A nanobody against a DUF5063 domain-containing protein

The surface this nanobody covers, on a DUF5063 domain-containing protein from a Bacteroidota bacterium, is built from helices bordered by loops and short strands. It carries many acidic side chains, interspersed with aromatic, aliphatic and basic ones.

The target sequence is: MGKNIDNIVYSKNVLEFTTVANEYCSFIEKAYKGSQKDFFVKIQKILPLLYLKASLLPELKIISSEGSEKFVSLEEWELINNNIKLLLSDFDTFKEVYDPLMQEEEDSSSVSIAENIADIYQDLKDYVSLYNIGSIEMMNDAICECKNNFKKYWGQRLVNILRPIHHIVYGDKKLNTDVNTETKKRDKNSWNISQQFENLDNDE

The starting nanobody, numbered sequentially along its chain, is: DVQLVESGGGLVQPGGSLRLSCAASESIERIDRIAWYRQGPGEQRELVAVIRQDRGDMYADSVKGRFTISRDNAKNMVYLLMSNLRPEDTAVYYCNRFSDQPWGQGTQVTVSS

Computed backbone of the complex, before any changes:
Amino acid sequence: MGKNIDNIVYSKNVLEFTTVANEYCSFIEKAYKGSQKDFFVKIQKILPLLYLKASLLPELKIISSEGSEKFVSLEEWELINNNIKLLLSDFDTFKEVYDPLMQEEEDSSSVSIAENIADIYQDLKDYVSLYNIGSIEMMNDAICECKNNFKKYWGQRLVNILRPIHHIVYGDKKLNTDVNTETKKRDKNSWNISQQFENLDNDE
Amino acid sequence: DVQLVESGGGLVQPGGSLRLSCAASESIERIDRIAWYRQGPGEQRELVAVIRQDRGDMYADSVKGRFTISRDNAKNMVYLLMSNLRPEDTAVYYCNRFSDQPWGQGTQVTVSS
Repeated sequence: MGKNIDNIVYSKNVLEFTTVANEYCSFIEKAYKGSQKDFFVKIQKILPLLYLKASLLPELKIISSEGSEKFVSLEEWELINNNIKLLLSDFDTFKEVYDPLMQEEEDSSSVSIAENIADIYQDLKDYVSLYNIGSIEMMNDAICECKNNFKKYWGQRLVNILRPIHHIVYGDKKLNTDVNTETKKRDKNSWNISQQFENLDNDE
Repeated sequence: DVQLVESGGGLVQPGGSLRLSCAASESIERIDRIAWYRQGPGEQRELVAVIRQDRGDMYADSVKGRFTISRDNAKNMVYLLMSNLRPEDTAVYYCNRFSDQPWGQGTQVTVSS
């Protein structure tokens, strides 16, 4: 029993998924430091890979009676959402794809790419954080919950944003290549100040 | 567009309870998320609680354990049950769907000692 669970939580498919999930989270956390174009070009590649690896996750059952700890607070979710929304600007909002049966009702709701990115981030960050704690039971439950939420929720959200992202990357519109001016300016200033003022006062 | 109308605010003593209601103009069964926000005097609007389809609810740290968000799809209603209210909870409360939706009038909650 324990050895069987050990084999599953360290299986190739789980390790590969965990690697891509870590990459997604790290990329999203740092996205505000890059350009709009860099974001779209990279996320267009990360999302399909993430979907593929998630689809290969094993089907597991919860074994802990305690329930899984959550690591992304509402405040952290909101920070991610706001940072991505600012980066994407006018490209953030898209209209949903029409189903023939749905074309006759109210037009599709406006949907935000940033909100979907933040939802996926939350599920993946909770997963990688719990997986990294390292208890076999916790790793098992992390995989189980992440796969279940992929099936019920964030997998569909990933698919929903791929279409507008494809049109943005390969469409006729010009993407902004400028790095956020405040972030870029601050980074340069911080780096230069640190190197040039080794003997700075401590009055900061 | 689904219109959301807040109600149920009022004056309550510290430690008291109140249930806010958010009435939707259309079925909420297909609406993924609805959230409660609040704005205190001279403060920025802040996110208080979120209910999502097929996901766990989320709460701001300041209200965890005291507030409960819920939805009744049959009645097209979303609720915010507020318990153990504090003067700091005094605010105009709004419900909204996240994406750039217009804000309603809100409902005033006043917690006075």

All structures and outcomes here are model predictions, with no experimental test behind them. Each step makes replacements in the reference, the best nanobody so far.

At the outset, the nanobody's Arg33 in CDR1 and Arg52 in CDR2 form salt bridges with the target's Asp119, while its Arg55 pairs with the target's Asp123. In CDR3, Phe98 rests against the target's Trp77 and Glu115, and the framework's Leu47 lies on the target's Leu74 and Glu78.

The first step combines Arg52 to Lys and Arg55 to Ser in CDR2 with Arg97 to Leu and Phe98 to Tyr in CDR3, and the predicted effect on binding is very unfavorable. The old arginines reached the target's Asp119, Asp123 and Ser109. The variant cannot be placed reliably, so there are no new contacts to compare.

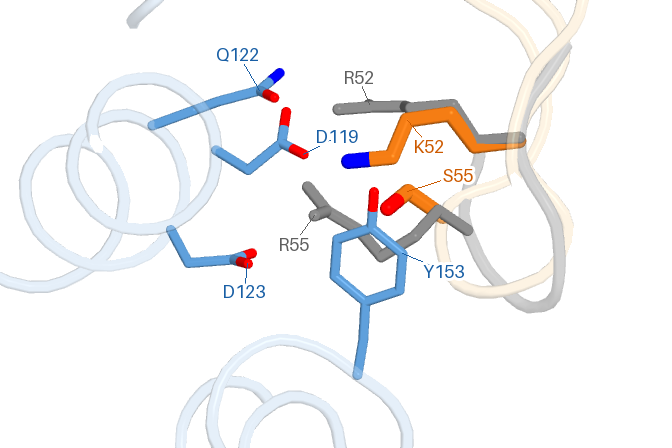
Arg52 to Lys and Arg55 to Ser, laid onto the earlier pose near the target's Asp119 and Asp123, with old side chains gray, new ones orange and target residues blue. Dashes in these pictures mark polar contacts in a single prediction; a bond that most other predictions lack is treated as absent in the text.

Modelled binding after Arg55 to Asn alone is much weaker. Again no dependable pose emerges. Arginine paired with the target's Asp123 and lay against its Tyr153, and the short, neutral amide presumably lacks the charge and reach to substitute.

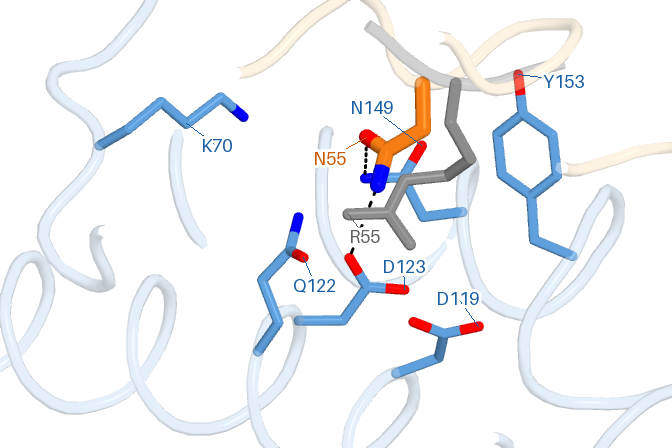
Arg55 to Asn, with the target's Asp123, Asn149 and Tyr153.

Predicted affinity for the variant with Arg33 to Thr, Arg55 to Gly, Met58 to Arg and Phe98 to Val falls sharply. In CDR2, Arg58 trades methionine's packing on the target's Leu74 and Trp77 for hydrogen bonds and a salt bridge to its Asp126. But the salt bridges from nanobody positions 33 and 55 vanish, which may outweigh that gain.

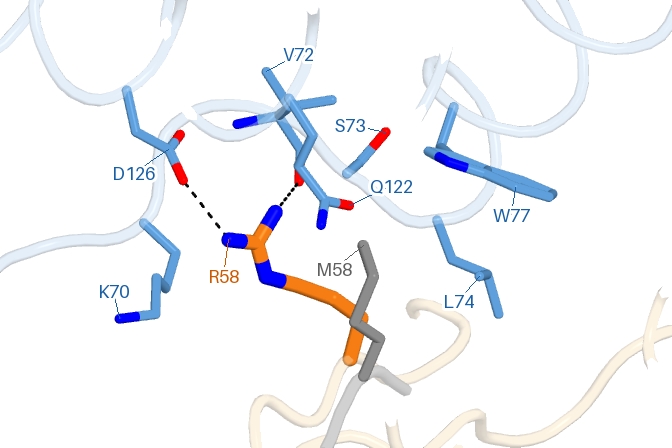
Met58 to Arg, with the target's Val72, Leu74, Trp77, Gln122 and Asp126.

The computed consequence of Arg33 to Leu by itself is greatly weakened binding. Leucine packs against the target's Trp77 and Glu115, but gives up the salt bridge to its Asp119 and the hydrogen bond to its Tyr153. Hydrophobic contact seems a poor exchange for charge beside these carboxylates.

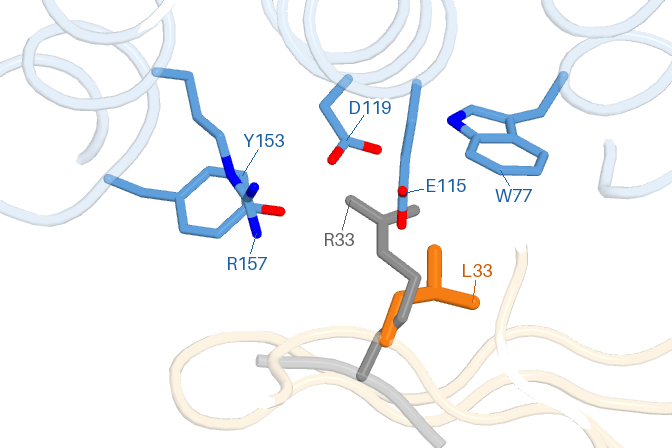
Arg33 to Leu, with the target's Trp77, Glu115, Asp119 and Tyr153.

Arg52 to Phe is expected to make the nanobody far inferior to the reference as a binder. A phenyl ring can reproduce neither arginine's salt bridge to the target's Asp119 nor its hydrogen bond to the target's Gln122. That is a plausible cause, though the variant has no trustworthy pose to inspect.

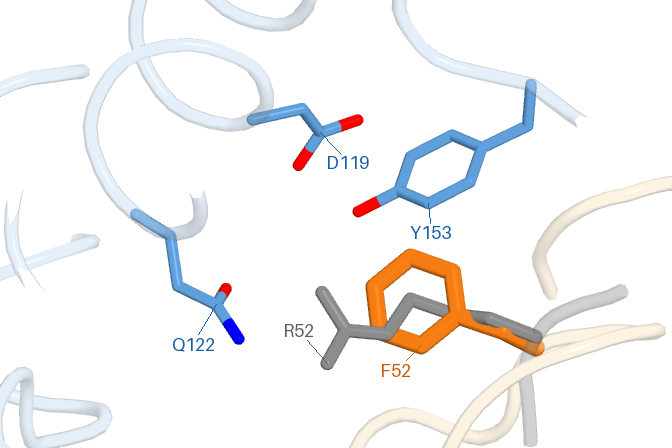
Arg52 to Phe, with the target's Asp119, Gln122 and Tyr153.

With Glu26 to Arg, Arg33 to Leu, Asp54 to Gly and Ser99 to Ile, the nanobody seems, in the model, to bind far less strongly than the reference. Ile99 in CDR3 packs on the target's Ser110 and Val111, replacing serine's hydrogen bonds to its Glu115. The nanobody's Gly54 gains a backbone hydrogen bond to the target's Tyr153, but these additions do not rescue a design carrying Leu33.

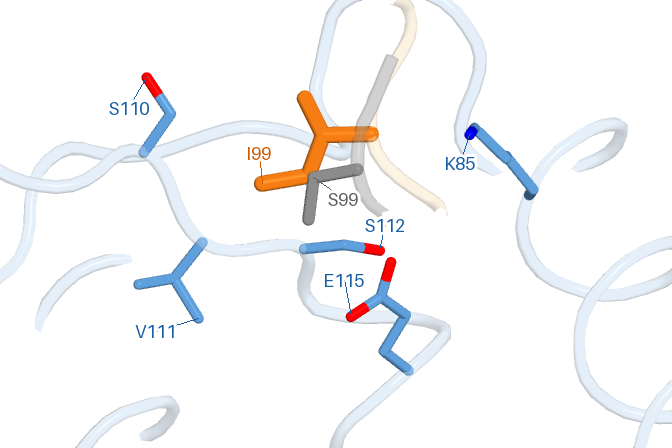
Ser99 to Ile, with the target's Ser110, Val111 and Glu115.

The next step, Arg33 to Lys, has a favorable predicted effect on binding. Lysine loses the hydrogen bond to the target's Tyr153, but keeps the salt bridge to its Asp119 and adds another to its Glu115. Serving both carboxylates probably explains the gain, even though the nanobody's Ser99 lets go of that glutamate. This variant becomes the reference.

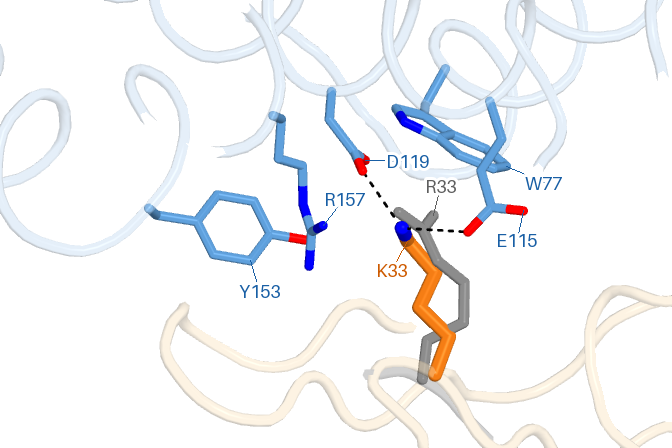
Arg33 to Lys, with the target's Glu115, Asp119, Tyr153 and Arg157.

Binding after Arg30 to Gly, Lys33 to Thr, Arg52 to Asn and Asp54 to Thr is predicted to be much weaker. No convincing pose is found. The nanobody's residues 30 and 54 only grazed the target, so suspicion falls on the loss of Lys33 and Arg52, which both paired with the target's Asp119.

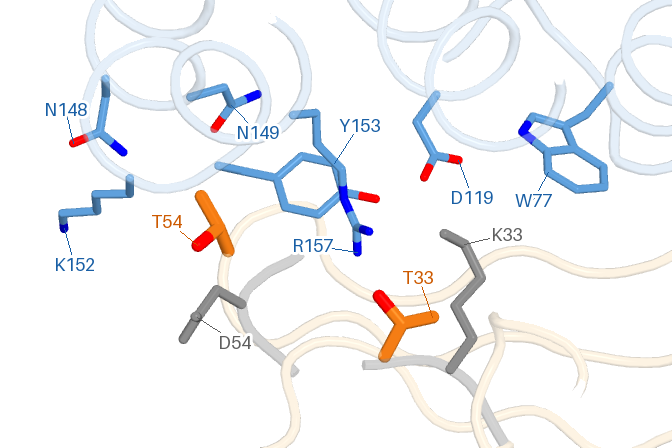
Lys33 to Thr and Asp54 to Thr, with the target's Asp119, Lys152 and Tyr153.

Computed affinity for the variant with Arg30 to Tyr, Asp54 to His, Phe98 to Tyr and Asp100 to Arg goes down. Tyr98 keeps the old ring's packing and adds a hydrogen bond to the target's Asn81, while Arg100 reaches the backbone of the target's Ser110. The nanobody's Val50 and Arg55 each lose a packing contact, but the contacts do not clearly explain the decline.

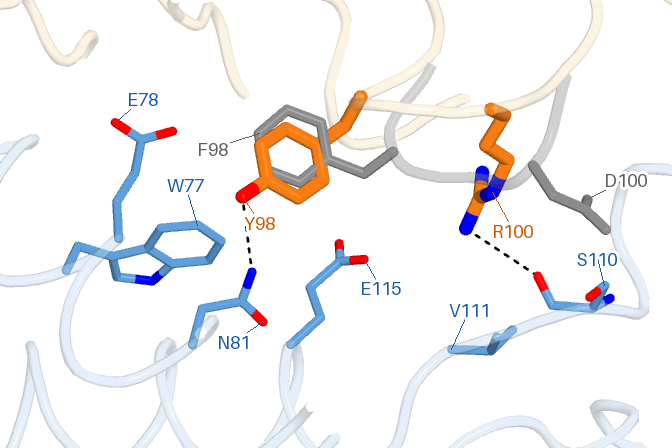
Phe98 to Tyr and Asp100 to Arg, with the target's Trp77, Asn81, Ser110 and Glu115.

The predicted consequence of Met58 to Gln, Phe98 to Arg, Ser99 to Gln and Asp100 to Thr is strengthened binding. The pose shifts. Gln58 still touches the target's Leu74, and its amide adds hydrogen bonds to the target's Gln122 and Val72 backbone. Arg98 leaves the target's Trp77 to pair with the target's Asp99.

The nanobody's positions 99 and 100, previously without steady partners, now engage. Gln99 hydrogen-bonds to the target's Asn81, Ser112 and Glu115, and Thr100 lies along the target's residues 110 to 112, bonding to the Ser110 backbone. Meanwhile, the nanobody's Arg52 now pairs with the target's Asp123. The wider polar network probably helps, but no replacement can be credited alone. All four join Lys33 in the new reference.

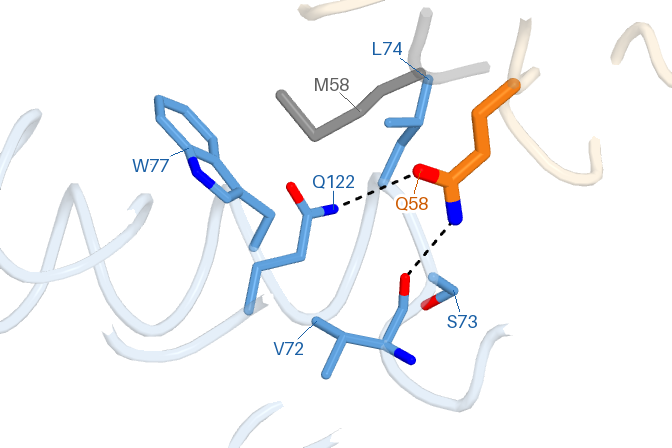
Met58 to Gln, with the target's Val72, Leu74, Trp77 and Gln122.

In the model, Lys33 to Asn makes the nanobody a far poorer binder than the reference. Both salt bridges, to the target's Glu115 and Asp119, disappear. The pose moves and the nanobody's Arg98 takes up Asp119, at the cost of its own pairing with the target's Asp99. Polarity without charge appears insufficient at position 33.

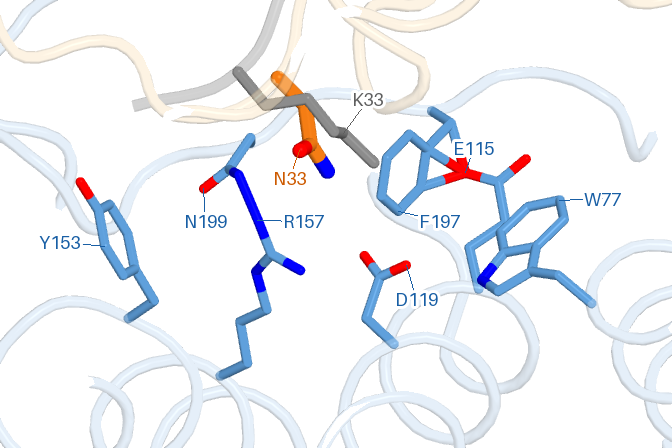
Lys33 to Asn, with the target's Glu115, Asp119 and Arg157.

The variant with Lys33 to His, Val50 to Ser, Tyr59 to Asp and Arg97 to Tyr is expected to bind less strongly than the reference. Histidine, usually uncharged, rests on the target's Tyr153 and forms neither of lysine's salt bridges. Ser50 hardly reaches the target's Leu74, and Tyr97 drops the salt bridge that arginine now makes with the target's Asp99. Any of these losses could contribute.

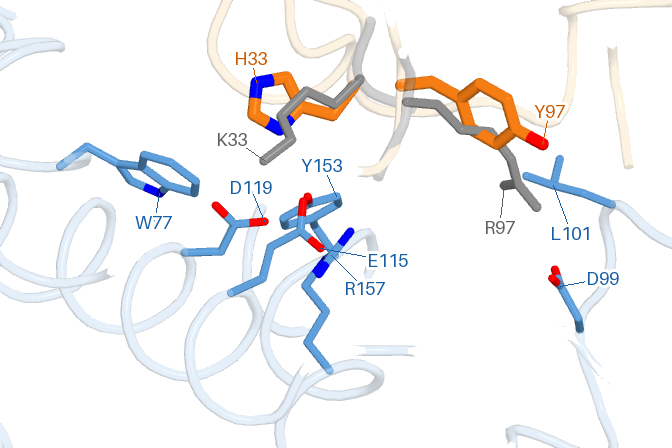
Lys33 to His and Arg97 to Tyr, with the target's Asp99, Glu115, Asp119 and Tyr153.

Arg97 to Asn on its own is unfavorable for predicted binding. The salt bridge to the target's Asp99 goes, and the nanobody's Arg30 and Ile31 lose their packing on the target's Leu101. The cost may come from a looser hold on this whole target loop.

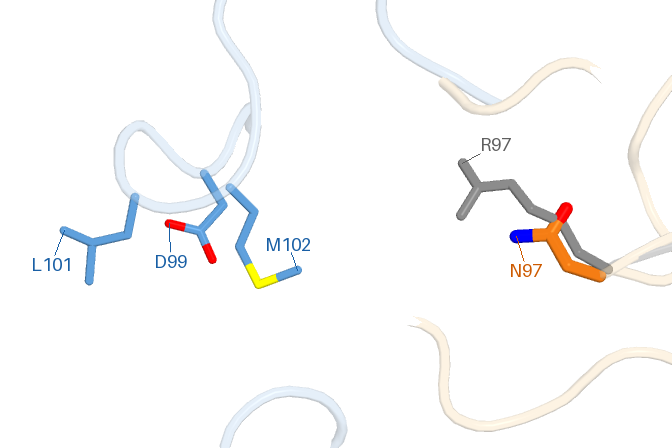
Arg97 to Asn, with the target's Asp99, Leu101 and Met102.

Modelled binding after Glu26 to Lys, Asp32 to Ser, Asp54 to Arg and Arg98 to Gln is much weaker. The replacements remove the charges with which Asp32 paired with the target's Arg157 and Arg98 with the target's Asp99. With the variant's placement uncertain, the damage cannot be traced further.

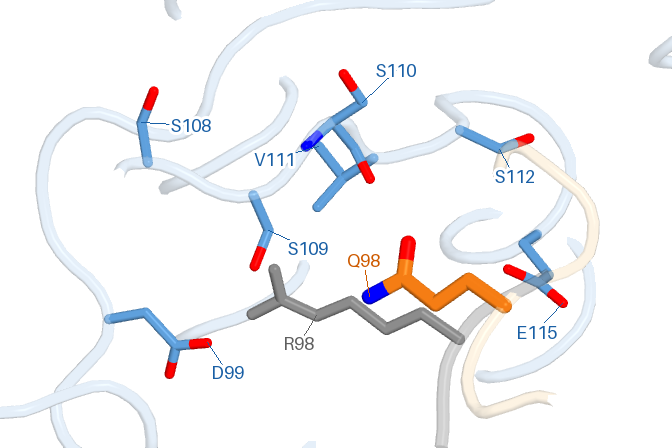
Arg98 to Gln, with the target's Asp99 and Val111.

Predicted affinity drops steeply for the CDR3 variant with Arg98 to Val, Gln99 to Ala, Thr100 to Ser and Gln101 to Glu. The pose shifts, and Val98 settles on the target's Trp77. The salt bridge to the target's Asp99 and the hydrogen bonds from nanobody positions 99 and 100 are gone, suggesting that these smaller side chains cannot sustain the network.

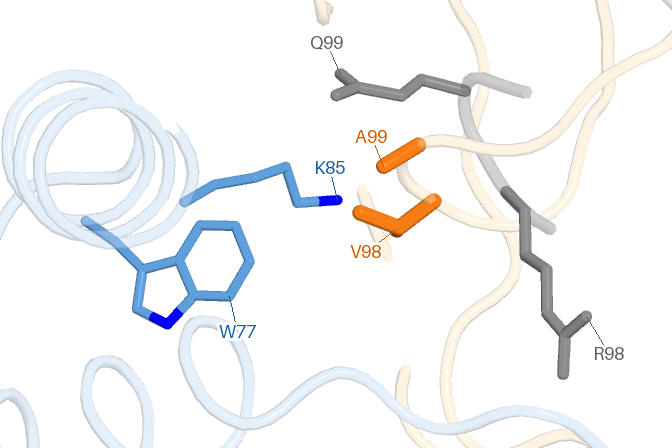
Gln99 to Ala and Arg98 to Val, with the old binder laid onto the new pose beside the target's Trp77 and Lys85.

The computed consequence of Ile31 to Leu, Asp32 to Ser, Tyr59 to Arg and Arg97 to Pro is roughly preserved binding. Salt bridges to the target's Arg157 and Asp99 are lost, as is packing on its Leu101. However, the nanobody's Gln101 gains a backbone-to-backbone hydrogen bond with the target's Ser110, and its Pro102 packs on the target's Ser109, perhaps compensating. Neither Asp32 nor Arg97 looks indispensable in this combination, but the reference stays unchanged.

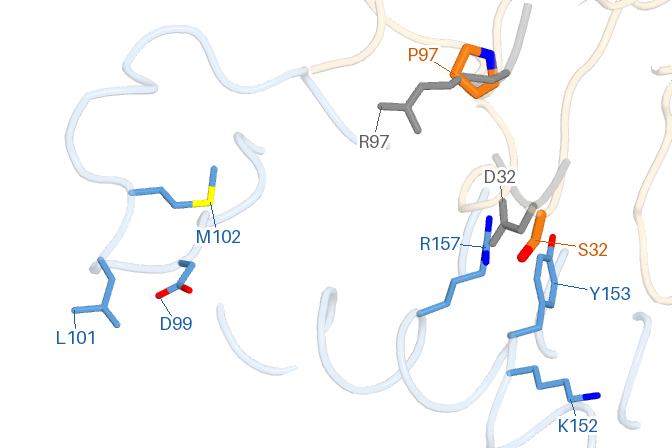
Asp32 to Ser and Arg97 to Pro, with the target's Asp99, Leu101, Tyr153 and Arg157.

Arg52 to Leu leaves the nanobody inferior to the reference in predicted binding. Leucine retains the packing on the target's Tyr153 but loses the bonds to its Gln122 and Asp123. As with phenylalanine earlier, nonpolar bulk apparently cannot replace arginine's charged end.

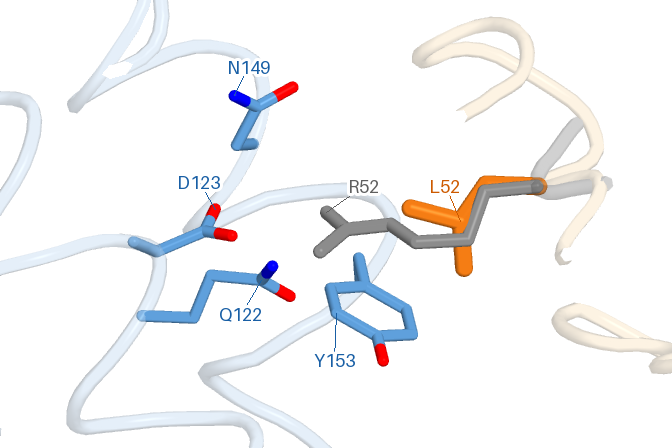
Arg52 to Leu, with the target's Gln122, Asp123 and Tyr153.

With Val50 to Phe, Arg55 to Trp, Gln101 to Thr and Pro102 to Thr, the modelled nanobody seems to bind much less strongly than the reference. Arg55 by now pairs with the target's Asp126; tryptophan keeps the packing on the target's Lys70 and Gln122 but offers that aspartate only a hydrogen bond. The nanobody's Lys33 also loses its salt bridge to the target's Glu115. Weaker charge pairing is a likely contributor, though no replacement is isolated.

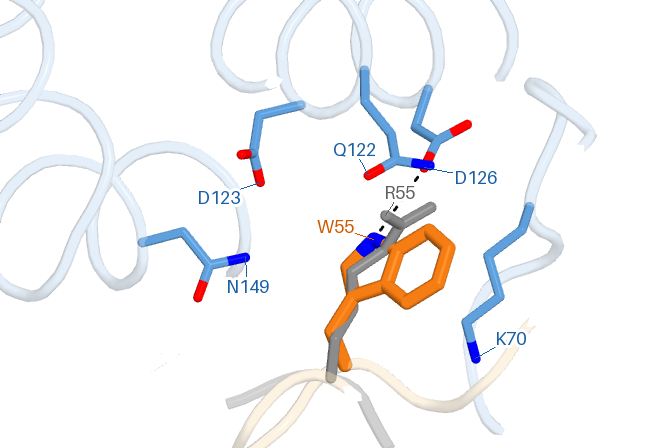
Arg55 to Trp, with the target's Lys70, Gln122 and Asp126.

The best design overall carries Arg33 to Lys, Met58 to Gln, Phe98 to Arg, Ser99 to Gln and Asp100 to Thr. It is predicted to bind far better than the starting nanobody, and its interface is modelled with confidence.

Its sequence is: DVQLVESGGGLVQPGGSLRLSCAASESIERIDKIAWYRQGPGEQRELVAVIRQDRGDQYADSVKGRFTISRDNAKNMVYLLMSNLRPEDTAVYYCNRRQTQPWGQGTQVTVSS

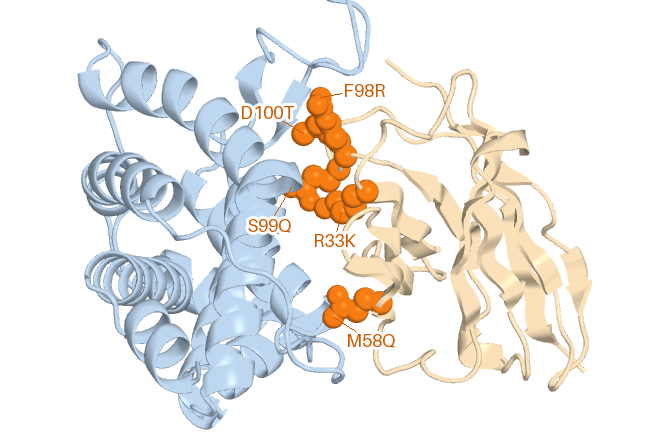
The whole final complex, with the target pale blue, the binder pale orange and side chains that differ from the start as orange spheres.

Above all, the predictions favor long, positively charged side chains facing the target's helical carboxylates. They prefer lysine at nanobody position 33, between the target's Glu115 and Asp119, and arginines at 52 and 55, reaching the target's Asp123 and Asp126. Every single replacement that removes one of these charges lowers predicted binding.

Around that core, they favor the nanobody's Gln58, Arg98, Gln99 and Thr100 as a set: amides for hydrogen bonding, a positive charge for the target's Asp99, and threonine along the target's residues 110 to 112. Arginine beats asparagine at nanobody position 97, although proline is tolerated alongside other changes. The nanobody's Leu47 and Val50 supply hydrophobic cover for the target's Leu74, though their contribution is never isolated. The predictions argue against shrinking the polar CDR3 side chains together, and against trading the central salt bridges for neutral or hydrophobic contacts, even when the new side chain packs against the target.